Mutational analysis of a nanobody designed against SufU

The target was the bacterial zinc-dependent sulfurtransferase SufU: MSLLDEIYKQTLLQHYKHPQNFGVLPPPVVSTPGVNPACGDQLELHLRLEGGQITQALWQGQGCAISMASASMMTGLIRGKTIPEALDLVAKFKAMIVDGAEPAPELGDLKVLAGVHKLPARVKCATLAWNTLEEALQRGR

The starting nanobody, numbered sequentially along its chain, was: QLQLVESGGGLVQAGGSMRLSCAASRNLDYYNVGWHRQAPGKQRELVAKIFAHGTYYADSVKGRFTISRDNTKNTVYLQMNSLKVEDTAVYYCAAESALDFPEYWGQGTQVTVSS

In silico complex, binder last:
């Protein structure tokens, strides 16, 4: 097993057992559900937007380790971002997972998920949080 | 390798109850475990699934079925109450590793609900 495979597994396990930014925000917030009924993965994303910036991002949900890690790391990455910056990150993440593009540097630790591109059954797990984010940002504009 | 064995199926009258068991060959920590069913001529559907942080139920079974886990026995249960003829299917236990993504499937157990 390569060092990268071990880092990947450790990252998934950490977020699976100890998800970051896990919780709810009191109103006013933009709250958006995301569901994949084929595998039972679901989440709810809670964003506080102030002056066109994401000041807080929390989530609750359940899923496979990929969906948990994706949501956990996403909420950390997007805090402090403007809406256009966050939408740019959505595009870059989906390019990596769906199209197999080289991970953009702005994705940081999310690059550990790049191998999901080769796992068609898991692509929706990785993108669930990011599709939910995209929807949430359109509502909060 | 994780091996899964379902038990508890059989014939039951509508309105009755039945509990399915899914016994695993080893500890199910870090596995998400679900029950799927397949009626004749229908696609296999996810019925219930238990995660580290919650459960999922298909709309057709909410309020009637309960999934639970006993880690000391490496077993996941599906309690099925208020059974309907439409619940007749082969029920499969499936476990997905949170880390490695292989799915492990049992051989299935027949549940038949008669009117």
């Amino acid at each position: 097993m390569s060092l990268l495979d071990e880092i990947y597994k450790q990252t998934l396990l950490q977020h699976y057992k100890h998800p970051q930014n896990f919780g709810v925000l009191p109103p006013p917030v933009v709250s958006t559900p995301g569901v994949n009924p084929a595998c039972g993965d679901q989440l709810e994303l809670h964003l506080r937007l102030e002056g066109g910036q994401i000041t807080q991002a929390l989530w609750q949900g359940q899923g496979c380790a990929i969906s948990m890690a994706s949501a956990s790391m996403m909420t950390g990455l997007i805090r402090g971002k403007t809406i256009p910056e966050a939408l740019d990150l959505v595009a870059k993440f989906k390019a990596m997972i769906v199209d197999g593009a080289e991970p953009a540097p702005e994705l940081g630790d999310l690059k550990v998920l790049a191998g999901v591109h080769k796992l068609p059954a898991r692509v929706k797990c990785a993108t669930l949080a990011w599709n939910t984010l995209e929807e949430a940002l359109q509502r909060g504009r | 390798q994780l091996q899964l064995v379902e038990s508890g199926g059989g014939l039951v009258q509508a309105g009755g109850s039945m509990r399915l068991s899914c016994a695993a060959s080893r500890n199910l920590d870090y596995y998400n475990v679900g029950w799927h069913r397949q009626a004749p001529g229908k696609q296999r559907e996810l019925v219930a699934k238990i995660f580290a942080h919650g459960t999922y139920y298909a709309d057709s079974v909410k309020g009637r079925f309960t999934i639970s886990r006993d880690n000391t026995k490496n077993t996941v249960y599906l309690q099925m109450n208020s059974l309907k003829v439409e619940d007749t299917a082969v029920y499969y236990c499936a476990a997905e590793s949170a880390l490695d993504f292989p799915e492990y499937w049992g051989q299935g157990t027949q549940v038949t609900v008669s009117s």

All structures and effects on binding were computed rather than measured, with each outcome reflecting how a prediction model rated the interface.

The first candidate introduced Glu96→Trp into the starting nanobody, which served as the initial template. Glu96, in CDR3, formed a salt bridge with target Arg122. Predicted binding was far weaker, and the complex could not be modelled reliably. Exchanging a complementary charge for a bulky neutral ring probably removed an important anchor.

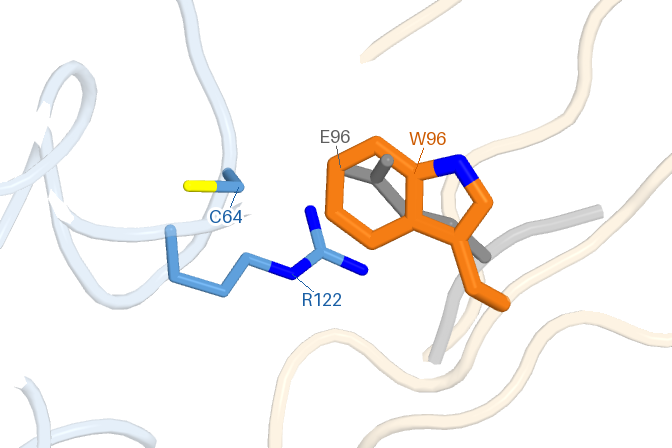
Glu96→Trp is shown beside target Cys64 and Arg122, with the old side chain in gray, the new one in orange and target residues in blue. Only one of the repeated predictions is pictured each time, with dashes for its possible hydrogen bonds; the text goes by what most predictions agree on, which may be fewer bonds.

Leu99→Glu replaced a CDR3 leucine that rested against target Leu12 and Leu13. The calculation showed essentially no change, and the template was kept. Glu99 still reached target Leu13, suggesting that the fuller hydrophobic contact of leucine contributed little.

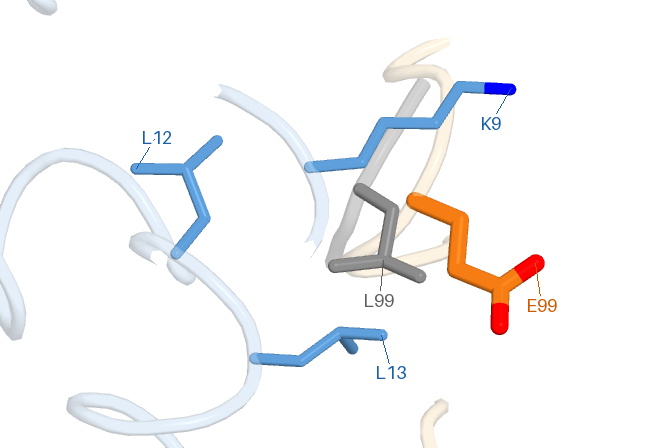
Leu99→Glu is shown with target Lys9, Leu12 and Leu13.

Asp29→Asn in CDR1 was combined with Gly54→Asp in CDR2. Asp29 had no consistent partner on SufU, and Gly54 only grazed target Gln62. The pair was disfavored by the calculation and gave no dependable binding geometry. The original contacts did not explain this, although the CDR2 turn may have needed the flexibility of glycine.

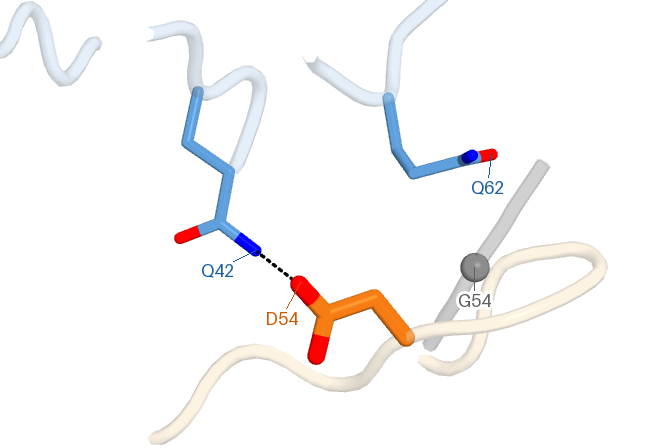
Gly54→Asp is shown near target Gln42 and Gln62.

Tyr56→Val altered a CDR2 residue that lay against target Gly40. This mutation was predicted to weaken binding. Valine merely brushed target Gly40, Gln42 and Gln62, while nanobody Leu46 and Phe51 lost their contacts with target Cys39 and Gly40, respectively. The short, branched side chain apparently covered this target loop less well than a flat ring.

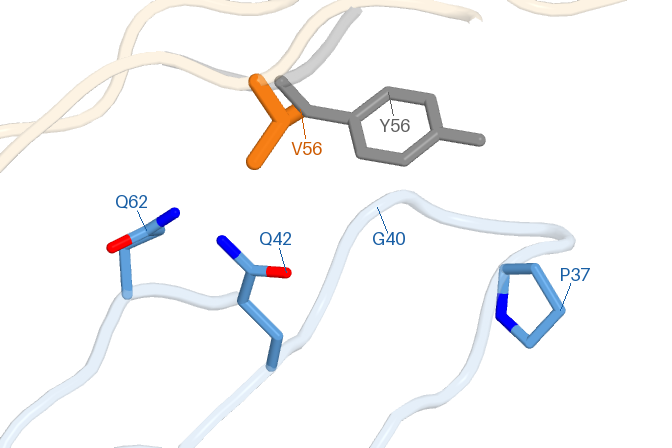
Tyr56→Val is shown with target Pro37, Gly40, Gln42 and Gln62.

The next candidate carried Asn32→Phe in CDR1 and Lys49→Trp in CDR2. Asn32 hydrogen-bonded to target Tyr16 and the backbone of target Gly63, and Lys49 to the backbone of target Cys39. It was far inferior by the score, and its placement on SufU was uncertain. The large aromatics may have crowded a site suited to polar groups, but their effects could not be separated.

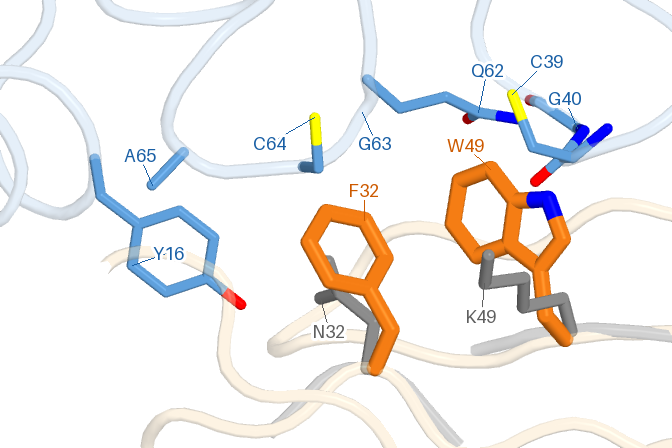
Asn32→Phe and Lys49→Trp are superimposed on the template's pose, near target Tyr16, Cys39 and Gly63.

Asn32→Asp was paired with Ala98→Tyr, changing the same hydrogen-bonding asparagine and a CDR3 alanine that touched target Tyr16. Predicted binding was stronger, and this candidate became the template. Asp32 kept the hydrogen bond to target Tyr16 but not that to Gly63, while Tyr98 contacted target Tyr16 and Ala65. The backbone of nanobody Ala52 gained a hydrogen bond to target Tyr16, although nanobody Tyr30 released target Tyr16 and Lys17, and nanobody His53 released target Phe22. A closer fit around the target tyrosine was a plausible cause, with neither mutation credited alone.

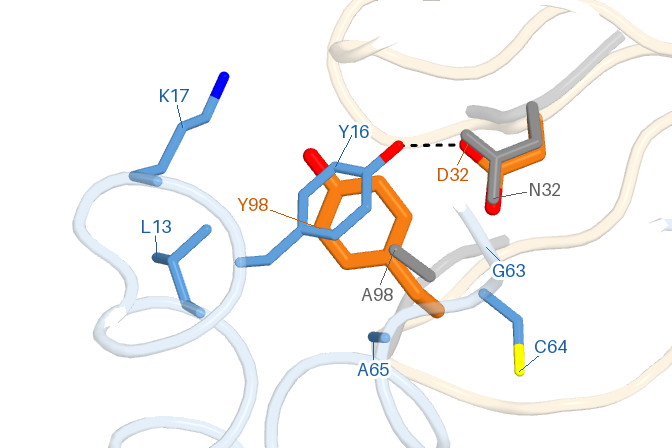
Asn32→Asp and Ala98→Tyr are shown with target Tyr16, Gly63 and Ala65.

Tyr56→Lys was made in this template, where the tyrosine covered target Pro37 and Gly40. The calculation strongly disfavored it and produced no reliable complex. A flexible, charged side chain was probably a poor match for a surface of proline and glycine.

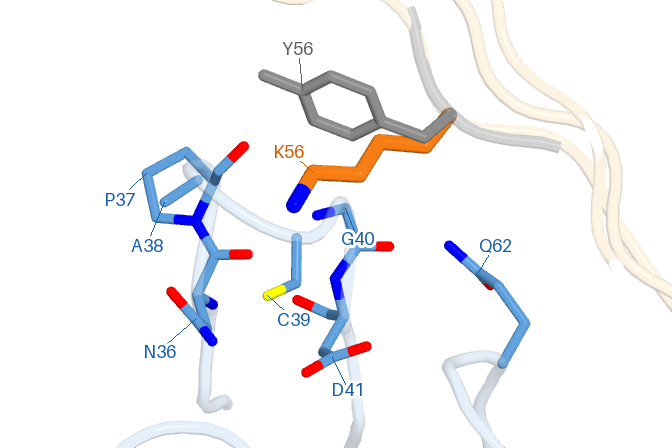
Tyr56→Lys is superimposed on the template's pose, beside target Asn36 through Asp41 and Gln62.

Tyr56→Leu and Tyr98→Val together replaced the ring on target Pro37 and Gly40 and the ring on target Tyr16 and Ala65. The combination was expected to hurt binding. Val98 retained both partners, but Leu56 made only marginal contact, and nanobody Phe51 lost target Gly40. Target Lys17 gained contacts with nanobody Asp29, Tyr30 and His53, including a salt bridge to the aspartate, which apparently did not compensate. The contacts pointed to position 56, without excluding a cost at 98.

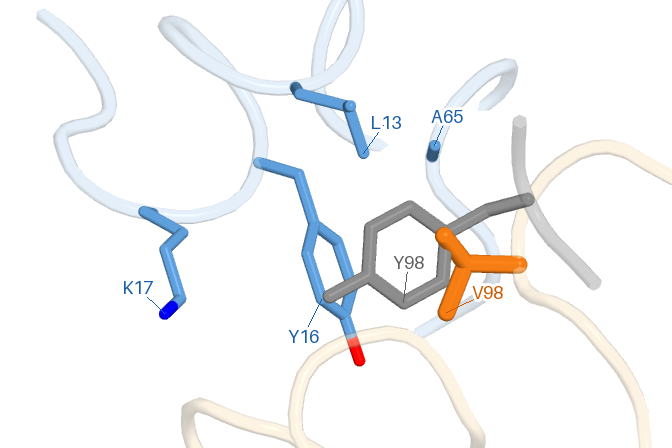
Tyr98→Val is shown with target Leu13, Tyr16, Lys17 and Ala65.

Tyr56→Pro again removed the aromatic ring from target Pro37 and Gly40. Predicted binding was about the same, and the template stood. Pro56 settled against target Gln62, nanobody Asp32 packed against target Tyr16, and nanobody His53 engaged target Pro19 and the Lys17 backbone. Meanwhile, nanobody Lys49 lost its hydrogen bond to target Cys39, and nanobody Phe51 parted from target Gln62. These shifts may have balanced out, so an aromatic residue was not the only workable option.

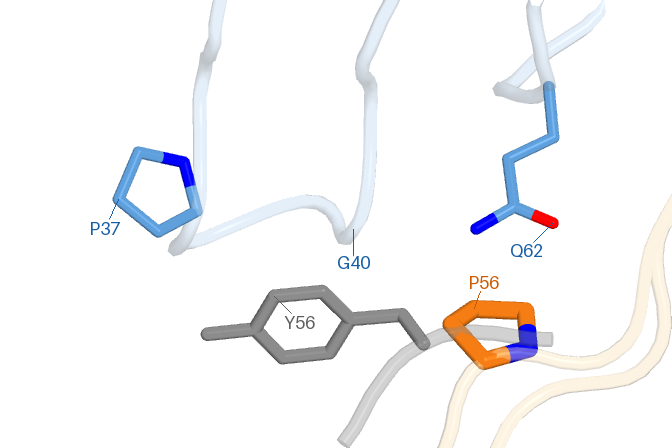
Tyr56→Pro is shown with target Pro37, Gly40 and Gln62.

Ala52→Leu enlarged a CDR2 residue that touched target Tyr16 and hydrogen-bonded to it through its own backbone. The mutation was predicted to strengthen binding and was carried forward. Leu52 preserved both interactions and extended to target Lys17, while nanobody His53 gained contact with target Pro19. The longer side chain probably buried more of the target helix, including the hydrocarbon portion of the lysine.

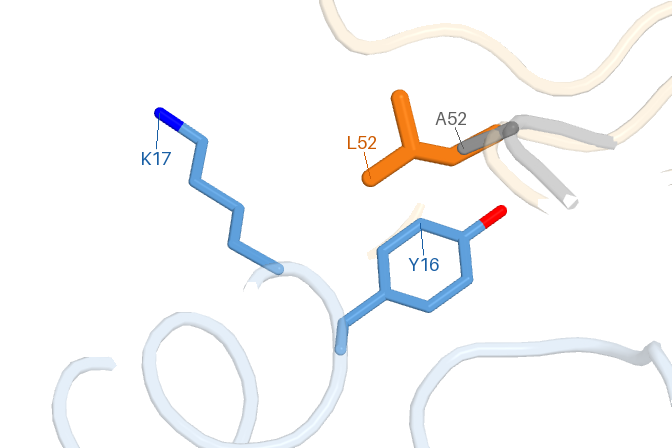
Ala52→Leu is shown against target Tyr16 and Lys17.

Asp32→Ser and Tyr98→Arg followed. In the updated template, Asp32 hydrogen-bonded to target Tyr16, and Tyr98 contacted target Leu13, Tyr16 and Ala65. Predicted binding was much weaker, with no well-defined bound arrangement. Serine may have been too short for the hydrogen bond, or arginine ill suited to this largely nonpolar patch.

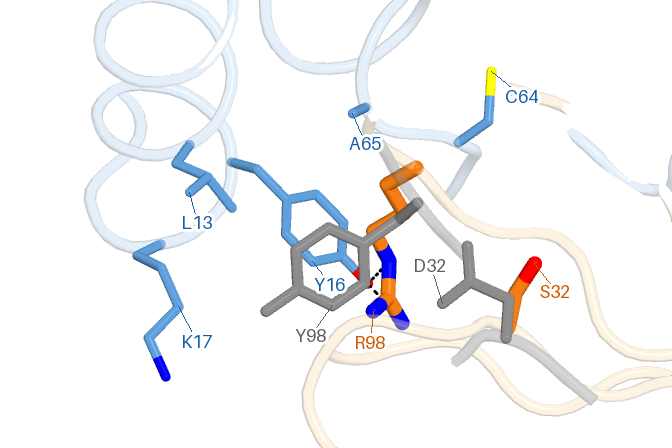
Asp32→Ser and Tyr98→Arg are shown with target Leu13, Tyr16 and Ala65.

Another candidate combined Asp32→Met with Phe51→Ala, replacing the hydrogen-bond partner of target Tyr16 and a CDR2 ring that spanned target Gly40, Gln62, Gly63 and Cys64. It proved far inferior by the score. Met32 touched target Gly63 and Cys64 but made no hydrogen bond, and Ala51 scarcely reached SufU. Nanobody Leu52, Thr55 and Leu99 also lost interactions, although Tyr30 and His53 gained some. The missing ring and hydrogen bond could each have loosened the interface.

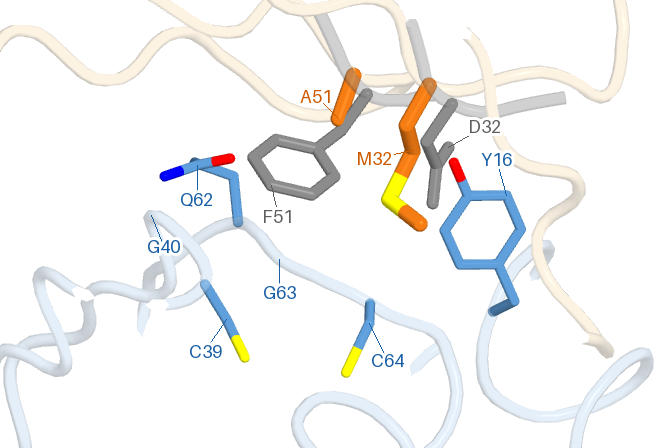
Asp32→Met and Phe51→Ala are shown with target Tyr16, Gly40, Gln62, Gly63 and Cys64.

Asp32→Glu was tested with Thr55→Glu. Asp32 bonded to target Tyr16, while Thr55, in CDR2, used its backbone to hydrogen-bond to target Gln62. The calculation disfavored this candidate. Both bonds survived, and Glu32 added contacts with target Cys64 and the Ala65 backbone, whereas nanobody Phe101 lost target Tyr8. These changes did not clearly account for the result.

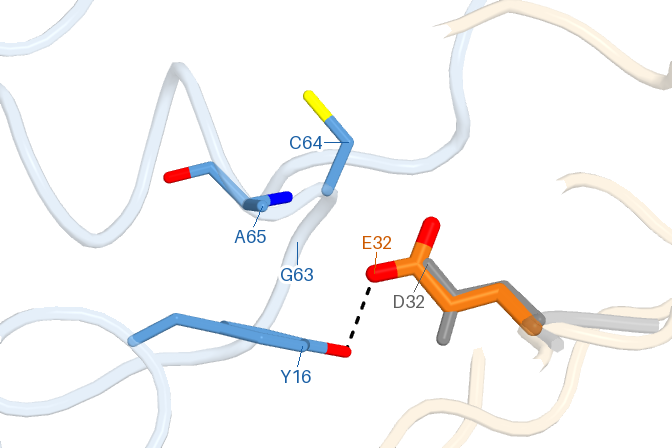
Asp32→Glu is shown with target Tyr16, Gly63, Cys64 and Ala65.

Tyr56→Phe removed only the hydroxyl from the ring lying on target Pro37 and Gly40. The candidate was comparable by the score, and tyrosine was retained. Phe56 kept both contacts, although nanobody Phe101 again lost target Tyr8. The hydroxyl therefore appeared dispensable.

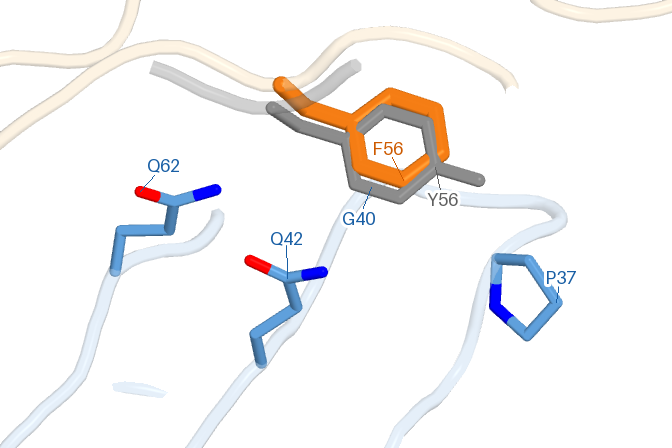
Tyr56→Phe is shown with target Pro37, Gly40, Gln42 and Gln62.

Thr55→Ile and Leu99→Glu changed the residue whose backbone bonded to target Gln62 and the leucine that touched target Leu13. Together they were expected to help binding, and both entered the template. Ile55 only skimmed target Gln62, and Glu99 had just a slight contact with target Lys9, so direct contacts did not explain the gain. Attraction between the glutamate and lysine was possible. However, Leu99→Glu alone had been neutral in the starting nanobody, which suggested a role for Ile55 or the altered background.

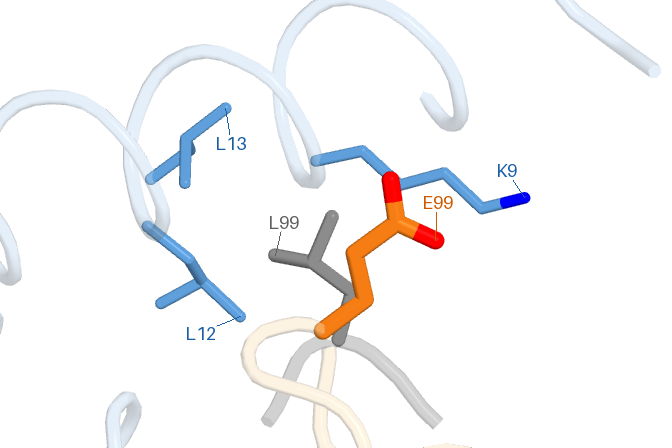
Leu99→Glu is shown near target Lys9, Leu12 and Leu13.

Tyr56→Ile replaced a ring that now contacted target Pro37, Gly40 and Gln42. It was predicted to weaken binding greatly and was not adopted. Ile56 touched target Gly40 and Gln62 but not Pro37 or Gln42, and nanobody Leu46 lost target Cys39. As with valine, a branched side chain probably seated this target loop poorly.

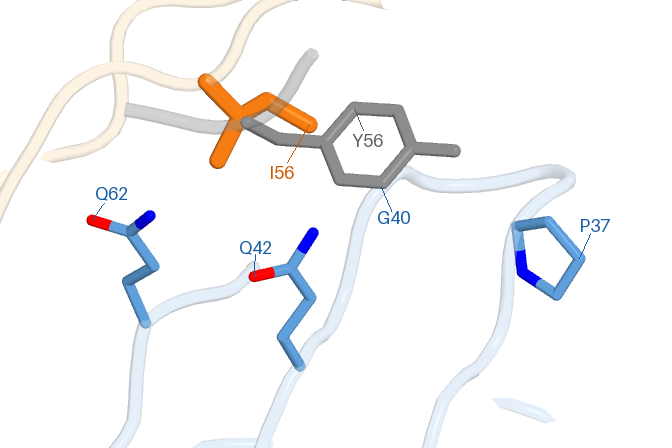
Tyr56→Ile is shown with target Pro37, Gly40, Gln42 and Gln62.

The best design carried Asn32→Asp, Ala52→Leu, Thr55→Ile, Ala98→Tyr and Leu99→Glu. It was far superior to the starting nanobody by the score, and its interface was predicted with moderate confidence. Its sequence was: QLQLVESGGGLVQAGGSMRLSCAASRNLDYYDVGWHRQAPGKQRELVAKIFLHGIYYADSVKGRFTISRDNTKNTVYLQMNSLKVEDTAVYYCAAESYEDFPEYWGQGTQVTVSS

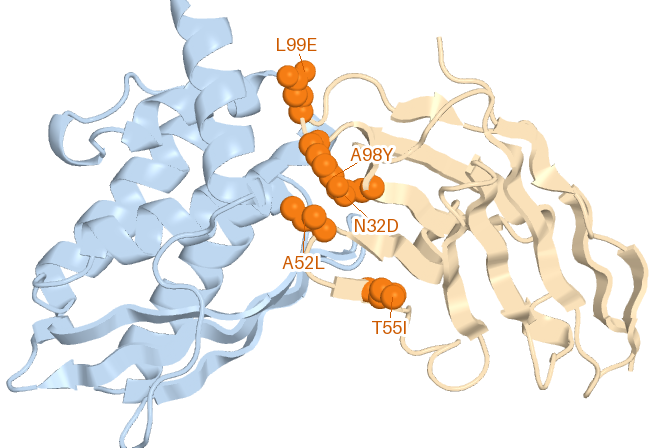
The final complex is shown with SufU in pale blue, the nanobody in pale orange and the side chains that differ from the start as orange spheres.

Overall, the predictions favored a binder that surrounded target Tyr16. On the nanobody, this involved a short hydrogen-bonding aspartate at 32 together with tyrosine at 98, a leucine at 52 reaching target Lys17, and His53 bonding to the target backbone. The target loops around Gly40 and Gly63 were covered by nanobody Phe51 and Tyr56, assisted by framework Leu46, while an acidic residue at nanobody position 96 paired with target Arg122. Nanobody Ile55 and Glu99 were favored as a pair despite little direct contact.

The calculations tolerated phenylalanine or proline at nanobody position 56, but disfavored branched aliphatic residues and lysine there, as well as tryptophan at 96. Paired mutations argued less directly against replacing nanobody Asp32, Lys49, Phe51, Gly54 or Tyr98.